Mutating a minibinder against a Methanomicrobiales DNA primase

The target was DNA primase from Methanomicrobiales, possibly a single domain of it.

Target sequence: MTEDPITRLHDLVRRYTTASVLPDIGSYRPITGQKPGQCIFRGCTEPIAWEDARGGNFLCEGHYLVMKQWFADARKGLMPGSAAALFSQDPESR

Starting binder sequence: SLARRRRALAAVRRGTRKILALYAQIERKKEEFYRKAQQAMREAGSTPDALREITREMAKFVRERDAILRKVQKTLDETTAEYNRILAQ

Predicted starting complex, target first:
């Protein structure tokens, strides 16, 4: 089956734009088993519970939840009619 | 004609390369955001300064991504118009 090349390009753009989501914490996975490491938050000594998929970056359960909430808050601030202007507002533009 | 269709295909290939490069730029900026967020956590810990830095960097990413997405749409429109003009010859 031969699709029109321009139609395939429009479909590719739709898929890639849909996949261009806001950053989230989804790259972290639960640690299974025992392994050495320290939570990346400065001064944290809590047991590590989450690992970045690339390895080497660990979070304890508490700081994973903090970071997850921070990303969620920042995402809400970027939606229309939200607190986005509170973080990025230029006083002269309003 | 076959020659006309070959020229039209070449136009689509050029537009596709430009568009994929733009999406790659978005991915690089997303990686930069993650790197800076992790660095803020390493340096400032669980402080309001780290949250402010992460929030500022996310807003920057969104602004830059949206600018790049506008270029994607422009390139798509130009490629589509060129493709149609060639086939109408």
């Amino acid at each position: 089956m031969t699709e029109d090349p321009i139609t395939r390009l429009h479909d590719l753009v739709r898929r890639y734009t849909t996949a261009s989501v806001l950053p989230d914490i989804g790259s972290y996975r639960p640690i299974t088993g025992q392994k050495p490491g320290q939570c990346i938050f400065r001064g944290c000594t809590e047991p590590i519970a989450w690992e970045d998929a690339r390895g080497g970056n660990f979070l304890c359960e508490g700081h994973y939840l903090v970071m997850k909430q921070w990303f969620a808050d920042a995402r809400k601030g970027l939606m229309p009619g939200s607190a986005a202007a509170l973080f990025s507002q230029d006083p002269e533009s309003r | 004609s076959l020659a006309r269709r070959r020229r039209a295909l070449a136009a689509v290939r050029r537009g596709t390369r430009k568009i994929l490069a733009l999406y790659a730029q978005i991915e690089r900026k997303k990686e930069e955001f993650y790197r800076k967020a992790q660095q803020a956590m390493r340096e400032a810990g669980s402080t309001p300064d780290a949250l402010r830095e992460i929030t500022r960097e996310m807003a920057k990413f969104v602004r830059e991504r949206d600018a790049i997405l506008r270029k994607v749409q422009k390139t798509l429109d130009e490629t589509t118009a060129e493709y149609n003009r060639i086939l109408a010859q």

All structures and binding changes described here were predicted by computation, and none was measured.

1. For the Tyr23Thr/Tyr34Ile/Arg65Tyr variant, predicted affinity stayed about level with the starting design, which remained the parent sequence. Binder Tyr23 had hydrogen-bonded to target Thr17 and the Val13 backbone, whereas threonine only touched target Tyr16. The other two mutations removed hydrogen bonds to the target backbone at Asp24 and Ser20. New contacts, including binder Tyr65 and Lys30 against target Val21, may have compensated.

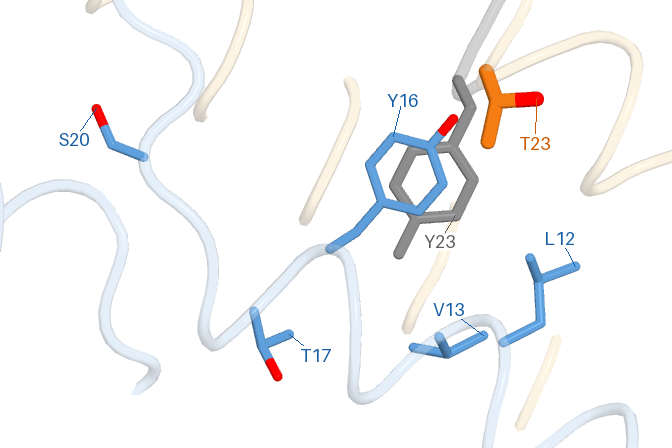
Tyr23Thr near target Val13, Tyr16 and Thr17, with the old side chain in gray, the new one in orange and target residues in blue. The close-ups each come from a single predicted structure, whose polar contacts are dashed; only those that persist from model to model count as bonds in the text.

2. Ile54Trp in the binder was expected to raise affinity greatly. Ile54, on the binder's second helix, had rested against target Trp70 and Phe71. Tryptophan kept both partners and also reached target Ala74. The larger ring probably covered this hydrophobic patch more fully, although a few neighboring contacts were lost. This variant became the parent sequence.

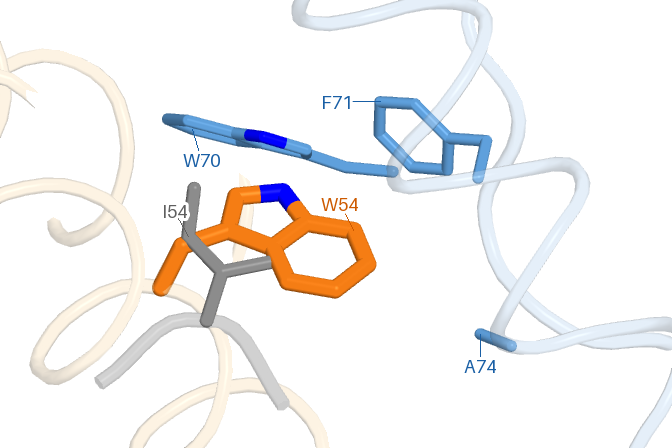
Ile54Trp beside target Trp70, Phe71 and Ala74.

3. The computed verdict on Ala59Tyr was detrimental. Binder Ala59, on the second helix, touched target Phe87, and tyrosine added target Asp90. Elsewhere, a backbone hydrogen bond between binder Arg42 and target Ile40 disappeared, as did the contact of binder Tyr34 with target Arg54. Accommodating the ring may have disturbed the wider fit, and the mutation was dropped.

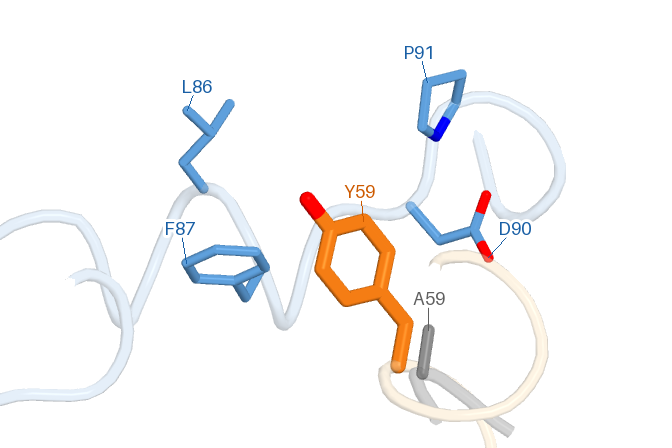
Ala59Tyr with target Leu86, Phe87, Asp90 and Pro91.

4. Met58Leu was expected to weaken binding sharply. From the second helix, binder Met58 had bridged target Pro23 and Phe71. Leucine kept the proline contact but met target Ala74 in place of Phe71. Both side chains are hydrophobic, so the likely issue was shape: leucine is shorter and branched, and lacks methionine's flexible reach. The parent sequence kept Met58.

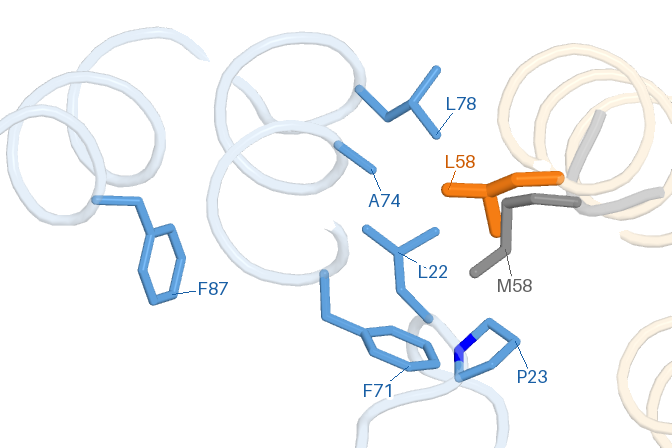
Met58Leu among target Pro23, Phe71 and Ala74.

5. With Pro48Glu/Trp54Met/Ile68Leu, predicted affinity rose relative to the parent sequence. Binder Met54 lay against target Met67 and Trp70, giving up tryptophan's contacts with Phe71 and Ala74. Binder positions 48 and 68, also on the second helix, had no lasting target contact before or after. Glutamate and leucine generally suit helices better than proline and isoleucine, so an indirect benefit was plausible, but no single mutation could be credited. All three were carried forward as the new parent sequence.

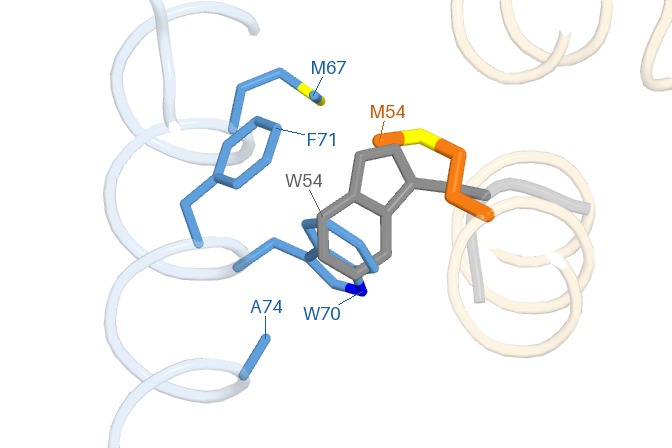
Trp54Met with target Met67, Trp70, Phe71 and Ala74.

6. Met54Ile in the binder was expected to leave affinity intact. Isoleucine touched target Met67 and Trp70 just as methionine had. This variant differed from the starting design only by Pro48Glu/Ile68Leu, yet it matched a much improved parent sequence. That suggested the pair contributed, and that position 54 needed no large ring in their presence. Met54 stayed.

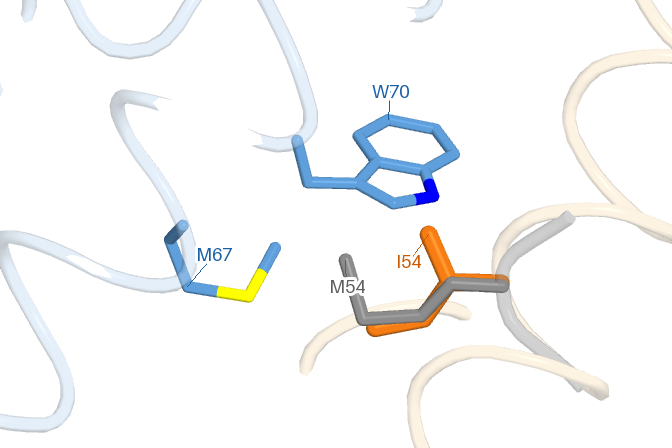
Met54Ile next to target Met67 and Trp70.

7. Tyr23Phe/Thr55Ser/Val72Ile was judged inconsequential in the predictions. Without its hydroxyl, binder residue 23 lost its hydrogen bonds to target Val13 and Thr17 and settled against Leu12, Val13 and Tyr16. The other mutations preserved existing roles: binder Ser55 still hydrogen-bonded to target Trp70, and binder Ile72 still met target Val13. None was retained.

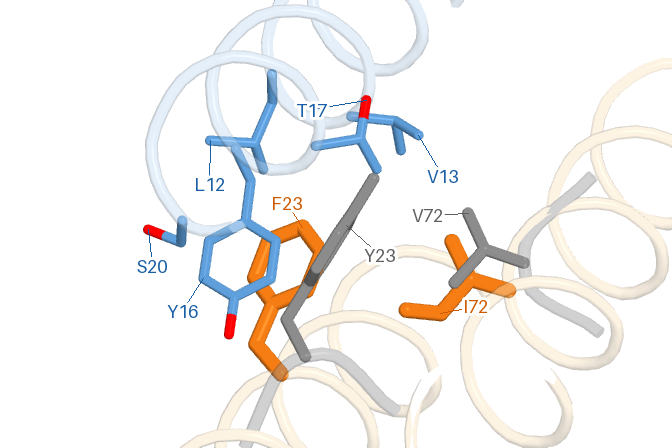
Tyr23Phe and Val72Ile around target Leu12, Val13, Tyr16 and Thr17.

8. Arg65Lys was expected to leave binding as it was. Arg65, on the binder's second helix, had donated a hydrogen bond to the backbone of target Ser20, while lysine only grazed target Ser20 and Leu22. That bond apparently contributed little, perhaps because water could replace it. The parent sequence was unchanged.

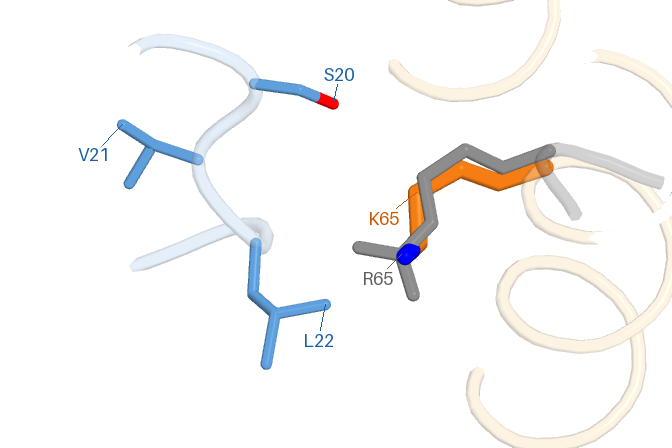
Arg65Lys near target Ser20, Val21 and Leu22.

9. For the Arg5Asp/Met41Ile/Thr47Asn variant, modelled affinity fell. Binder Ile41 retained methionine's contacts with target Ile40, Phe41 and Met67, but lost its backbone hydrogen bond to target Arg42. Binder Asn47 reproduced threonine's interactions with target Phe41 and His63, and position 5 had no persistent contact either way. A beta-branched residue near the end of the first helix may have shifted the backbone, though Met41Ile was not tested alone. The variant was discarded.

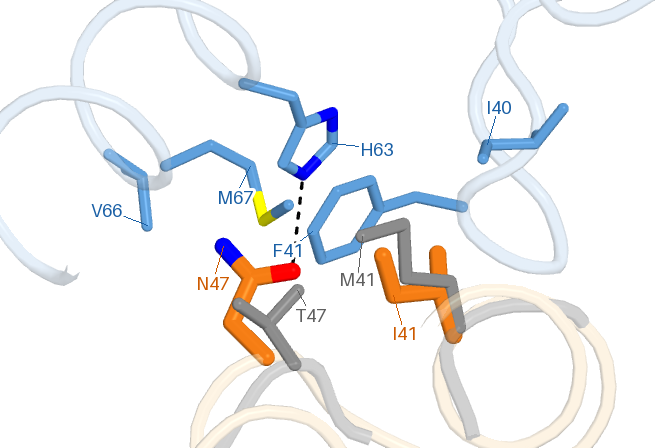
Met41Ile and Thr47Asn with target Ile40, Phe41, His63 and Met67.

10. Tyr23Phe on its own was expected to preserve affinity. The binder's first helix again lost its hydrogen bonds to target Val13 and Thr17, and the ring nestled against target Leu12, Val13 and Tyr16. Binder Glu27 gained a hydrogen bond to target Tyr16. These interactions seemed to be an even trade for the old ones, and the parent sequence kept tyrosine.

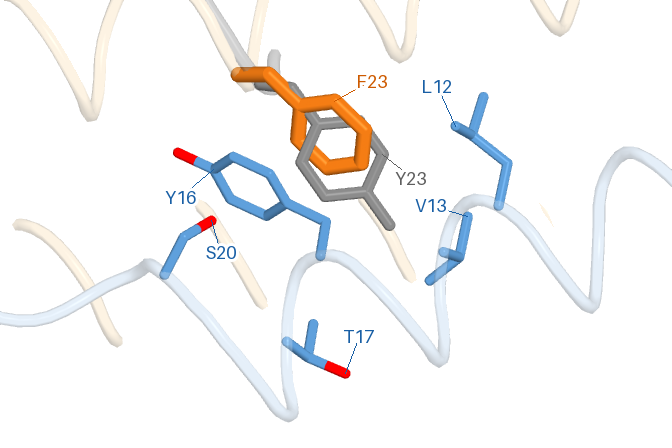
Tyr23Phe alongside target Leu12, Val13, Tyr16 and Thr17.

11. Ala44Gly came out as computationally neutral. This residue sat in the loop between the binder's helices and only brushed target Arg42, with or without its methyl group. There was little packing to lose, and the mutation was not adopted.

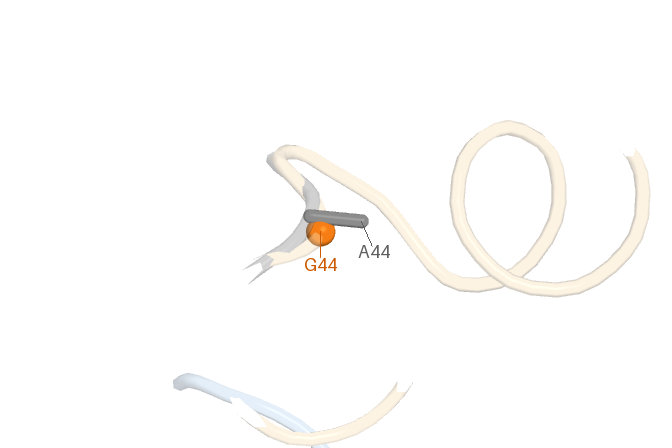
Ala44Gly, with no target residue near enough to be drawn.

12. Ile19Tyr/Tyr34Asn/Arg65Phe was expected to weaken binding. Binder Tyr19 gained hydrogen bonds to target Thr17 but gave up isoleucine's contact with target Leu9. Nearby, binder Leu20 and Tyr23 lost interactions, possibly through crowding. Binder Asn34 scarcely reached target Pro23, and binder Phe65 exchanged the hydrogen bond to target Ser20 for contact with Val21. The cost could not be assigned to one mutation, and all were dropped.

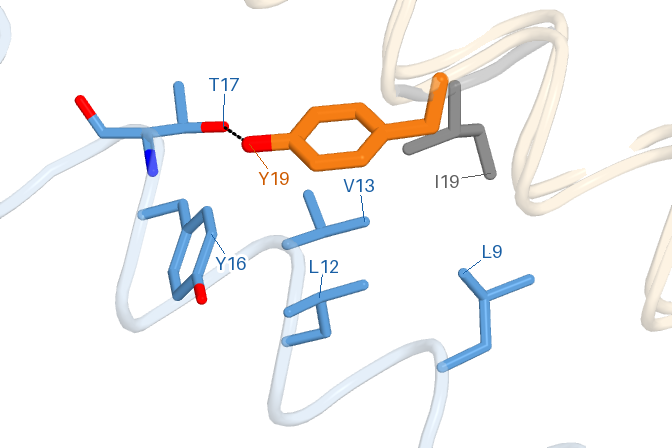
Ile19Tyr among target Leu9, Leu12, Val13, Tyr16 and Thr17.

13. For Gln38Trp, predicted affinity held level with the parent sequence. On the binder's first helix, glutamine and tryptophan both leaned on target Ile40. The much larger side chain found no additional partner, which may explain why it brought no advantage. Gln38 remained.

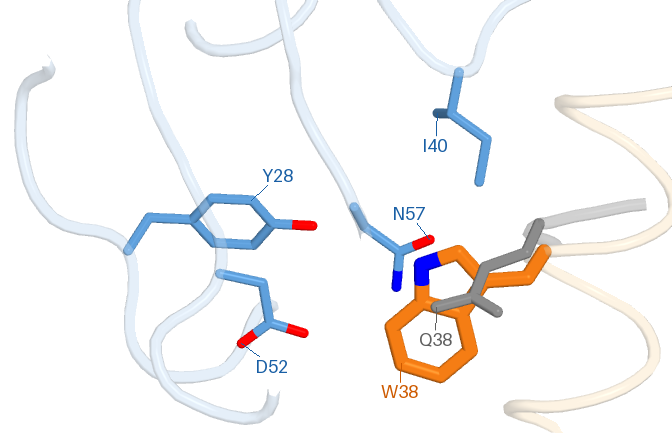
Gln38Trp near target Tyr28, Ile40, Asp52 and Asn57.

14. Phe33Ile in the binder was expected to leave affinity essentially unchanged. Phenylalanine, on the first helix, had touched target Pro23, Trp70 and Phe71, whereas isoleucine met only target Ile25. Binder Lys30 and Tyr34 switched their hydrogen bonds to target Leu22 and Asp52, respectively. This rearrangement may have made up for the missing ring. The mutation was not kept.

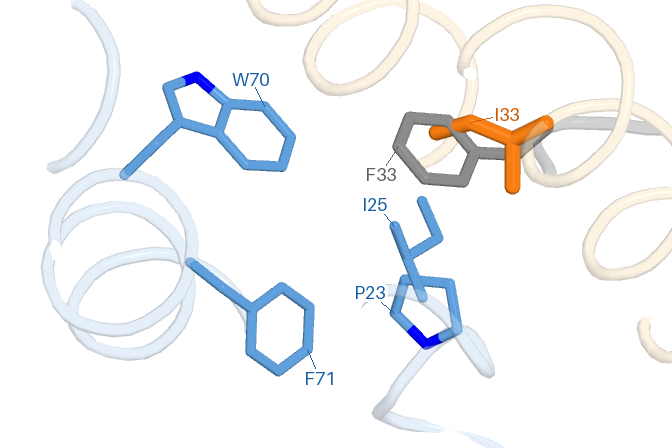
Phe33Ile with target Pro23, Ile25, Trp70 and Phe71.

15. The predicted verdict on Phe33Tyr/Ala44Leu/Met54Ser was strongly detrimental. Binder Ser54 lost methionine's packing against target Met67 and Trp70, and binder Tyr33 only skimmed target Pro23, Ile25 and Phe71. Binder Leu44 stayed marginal to the interface. A small polar residue facing a hydrophobic patch was a plausible cause, but the simultaneous changes prevented a firm attribution. The parent sequence stood.

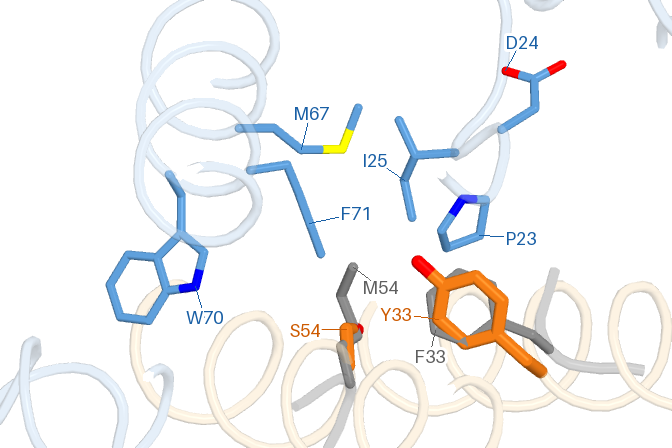
Phe33Tyr and Met54Ser around target Pro23, Met67, Trp70 and Phe71.

16. Leu9Ala was expected to make little difference to binding. Shortening this side chain, early in the binder's first helix, removed its contact with target Pro5, while binder Val12 picked up target Ile6. The leucine appeared dispensable at this edge of the interface, but it stayed in the parent sequence.

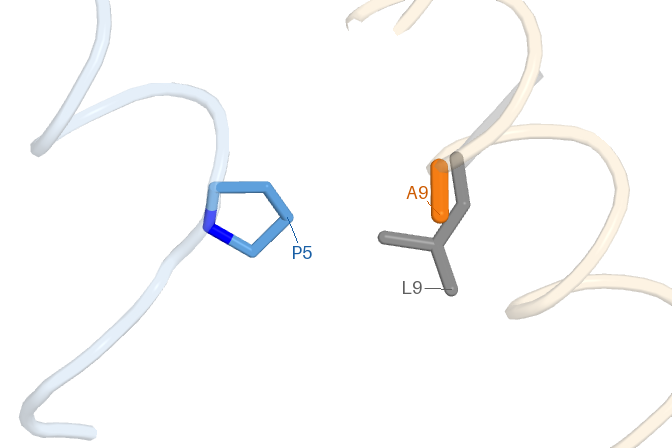
Leu9Ala beside target Pro5.

17. For Ala59Tyr, now in the parent sequence carrying Glu48, Met54 and Leu68, computed affinity stayed level. Alanine made no regular target contact here. Tyrosine reached target Leu78, Phe87, Asp90 and Pro91 and hydrogen-bonded to the Phe87 backbone, so the contacts did not explain the lack of gain. The contrast with variant 3 suggested that the effect depended on the surrounding sequence. Alanine was retained.

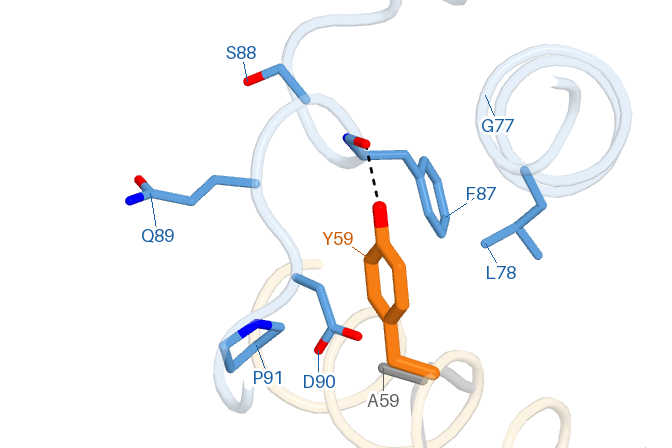
Ala59Tyr among target Leu78, Phe87, Asp90 and Pro91.

18. Thr16Met in the binder was expected to leave affinity intact. Both side chains extended from the first helix to target Leu9, and nothing else changed. The extra hydrophobic length apparently found no further surface to cover, and the mutation was not carried forward.

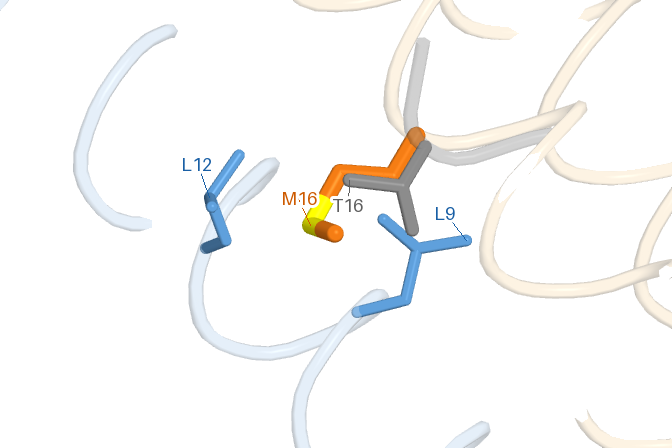
Thr16Met next to target Leu9 and Leu12.

19. Arg42Phe/Leu51Tyr/Leu76Gln was predicted to be highly detrimental. Binder Phe42 touched target Ile40 as arginine had, and binder Tyr51 added target Phe41 and Met67 to leucine's contacts with Val66 and Trp70. Binder Gln76 hydrogen-bonded to target His10 but lost target Leu9, as did binder Thr16 and Ile19. A polar group may have loosened that hydrophobic cluster, or the bulkier Tyr51 may have displaced the binder; the variant could not separate these effects. It was discarded.

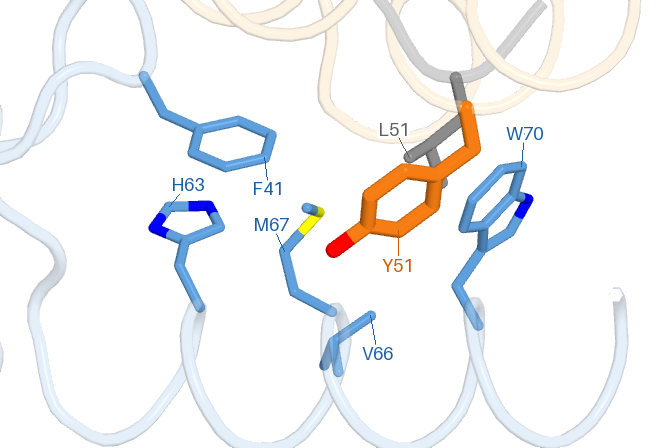
Leu51Tyr with target Phe41, Val66, Met67 and Trp70.

The best design overall was variant 5, which differed from the start by Pro48Glu/Ile54Met/Ile68Leu. It was predicted to bind far better than the starting design, and its interface was modelled with confidence.

Final binder sequence: SLARRRRALAAVRRGTRKILALYAQIERKKEEFYRKAQQAMREAGSTEDALREMTREMAKFVRERDALLRKVQKTLDETTAEYNRILAQ

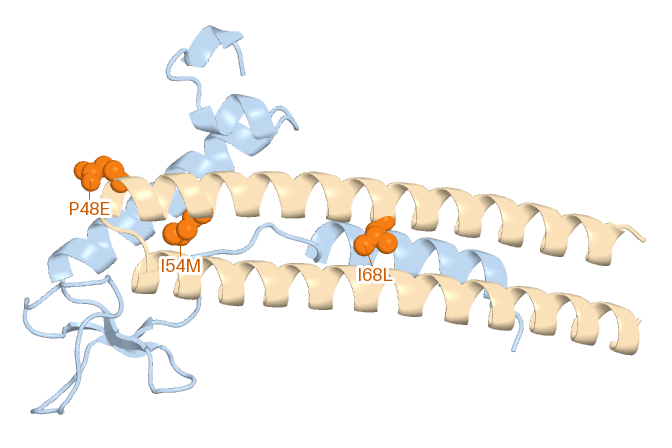
The whole final complex, with the target in pale blue, the binder in pale orange and side chains that differ from the start as orange spheres.

Taken together, the predictions favored well-fitted hydrophobic side chains over target Pro23, Met67, Trp70 and Phe71. The clearest preference was for methionine at binder position 58, where even leucine was costly. Binder position 54 suited a substantial nonpolar residue: tryptophan was much better than isoleucine in the starting design, while methionine and isoleucine were comparable alongside Glu48 and Leu68. That pair seemed to help without directly engaging the target.

The favored design also covered target Leu9 and Val13 with binder Ile19 and Leu76, and met the target's loop at Ile40 to Arg42 with binder Met41. Variants with bulky Tyr19, branched Ile41, or polar Ser54 or Gln76 all fared worse, so the predictions argued against those choices, with the caveat that each came with other mutations.

Binder positions 9, 16, 23, 33, 38, 44 and 65 each tolerated the single mutation tried, and the hydrogen bonds from Tyr23 and Arg65 appeared replaceable. Extra bulk at positions 16, 38 and 59 brought no predicted gain. The predictions favored preserving the shape and nonpolar character of the main contact patches over simply adding contacts around them.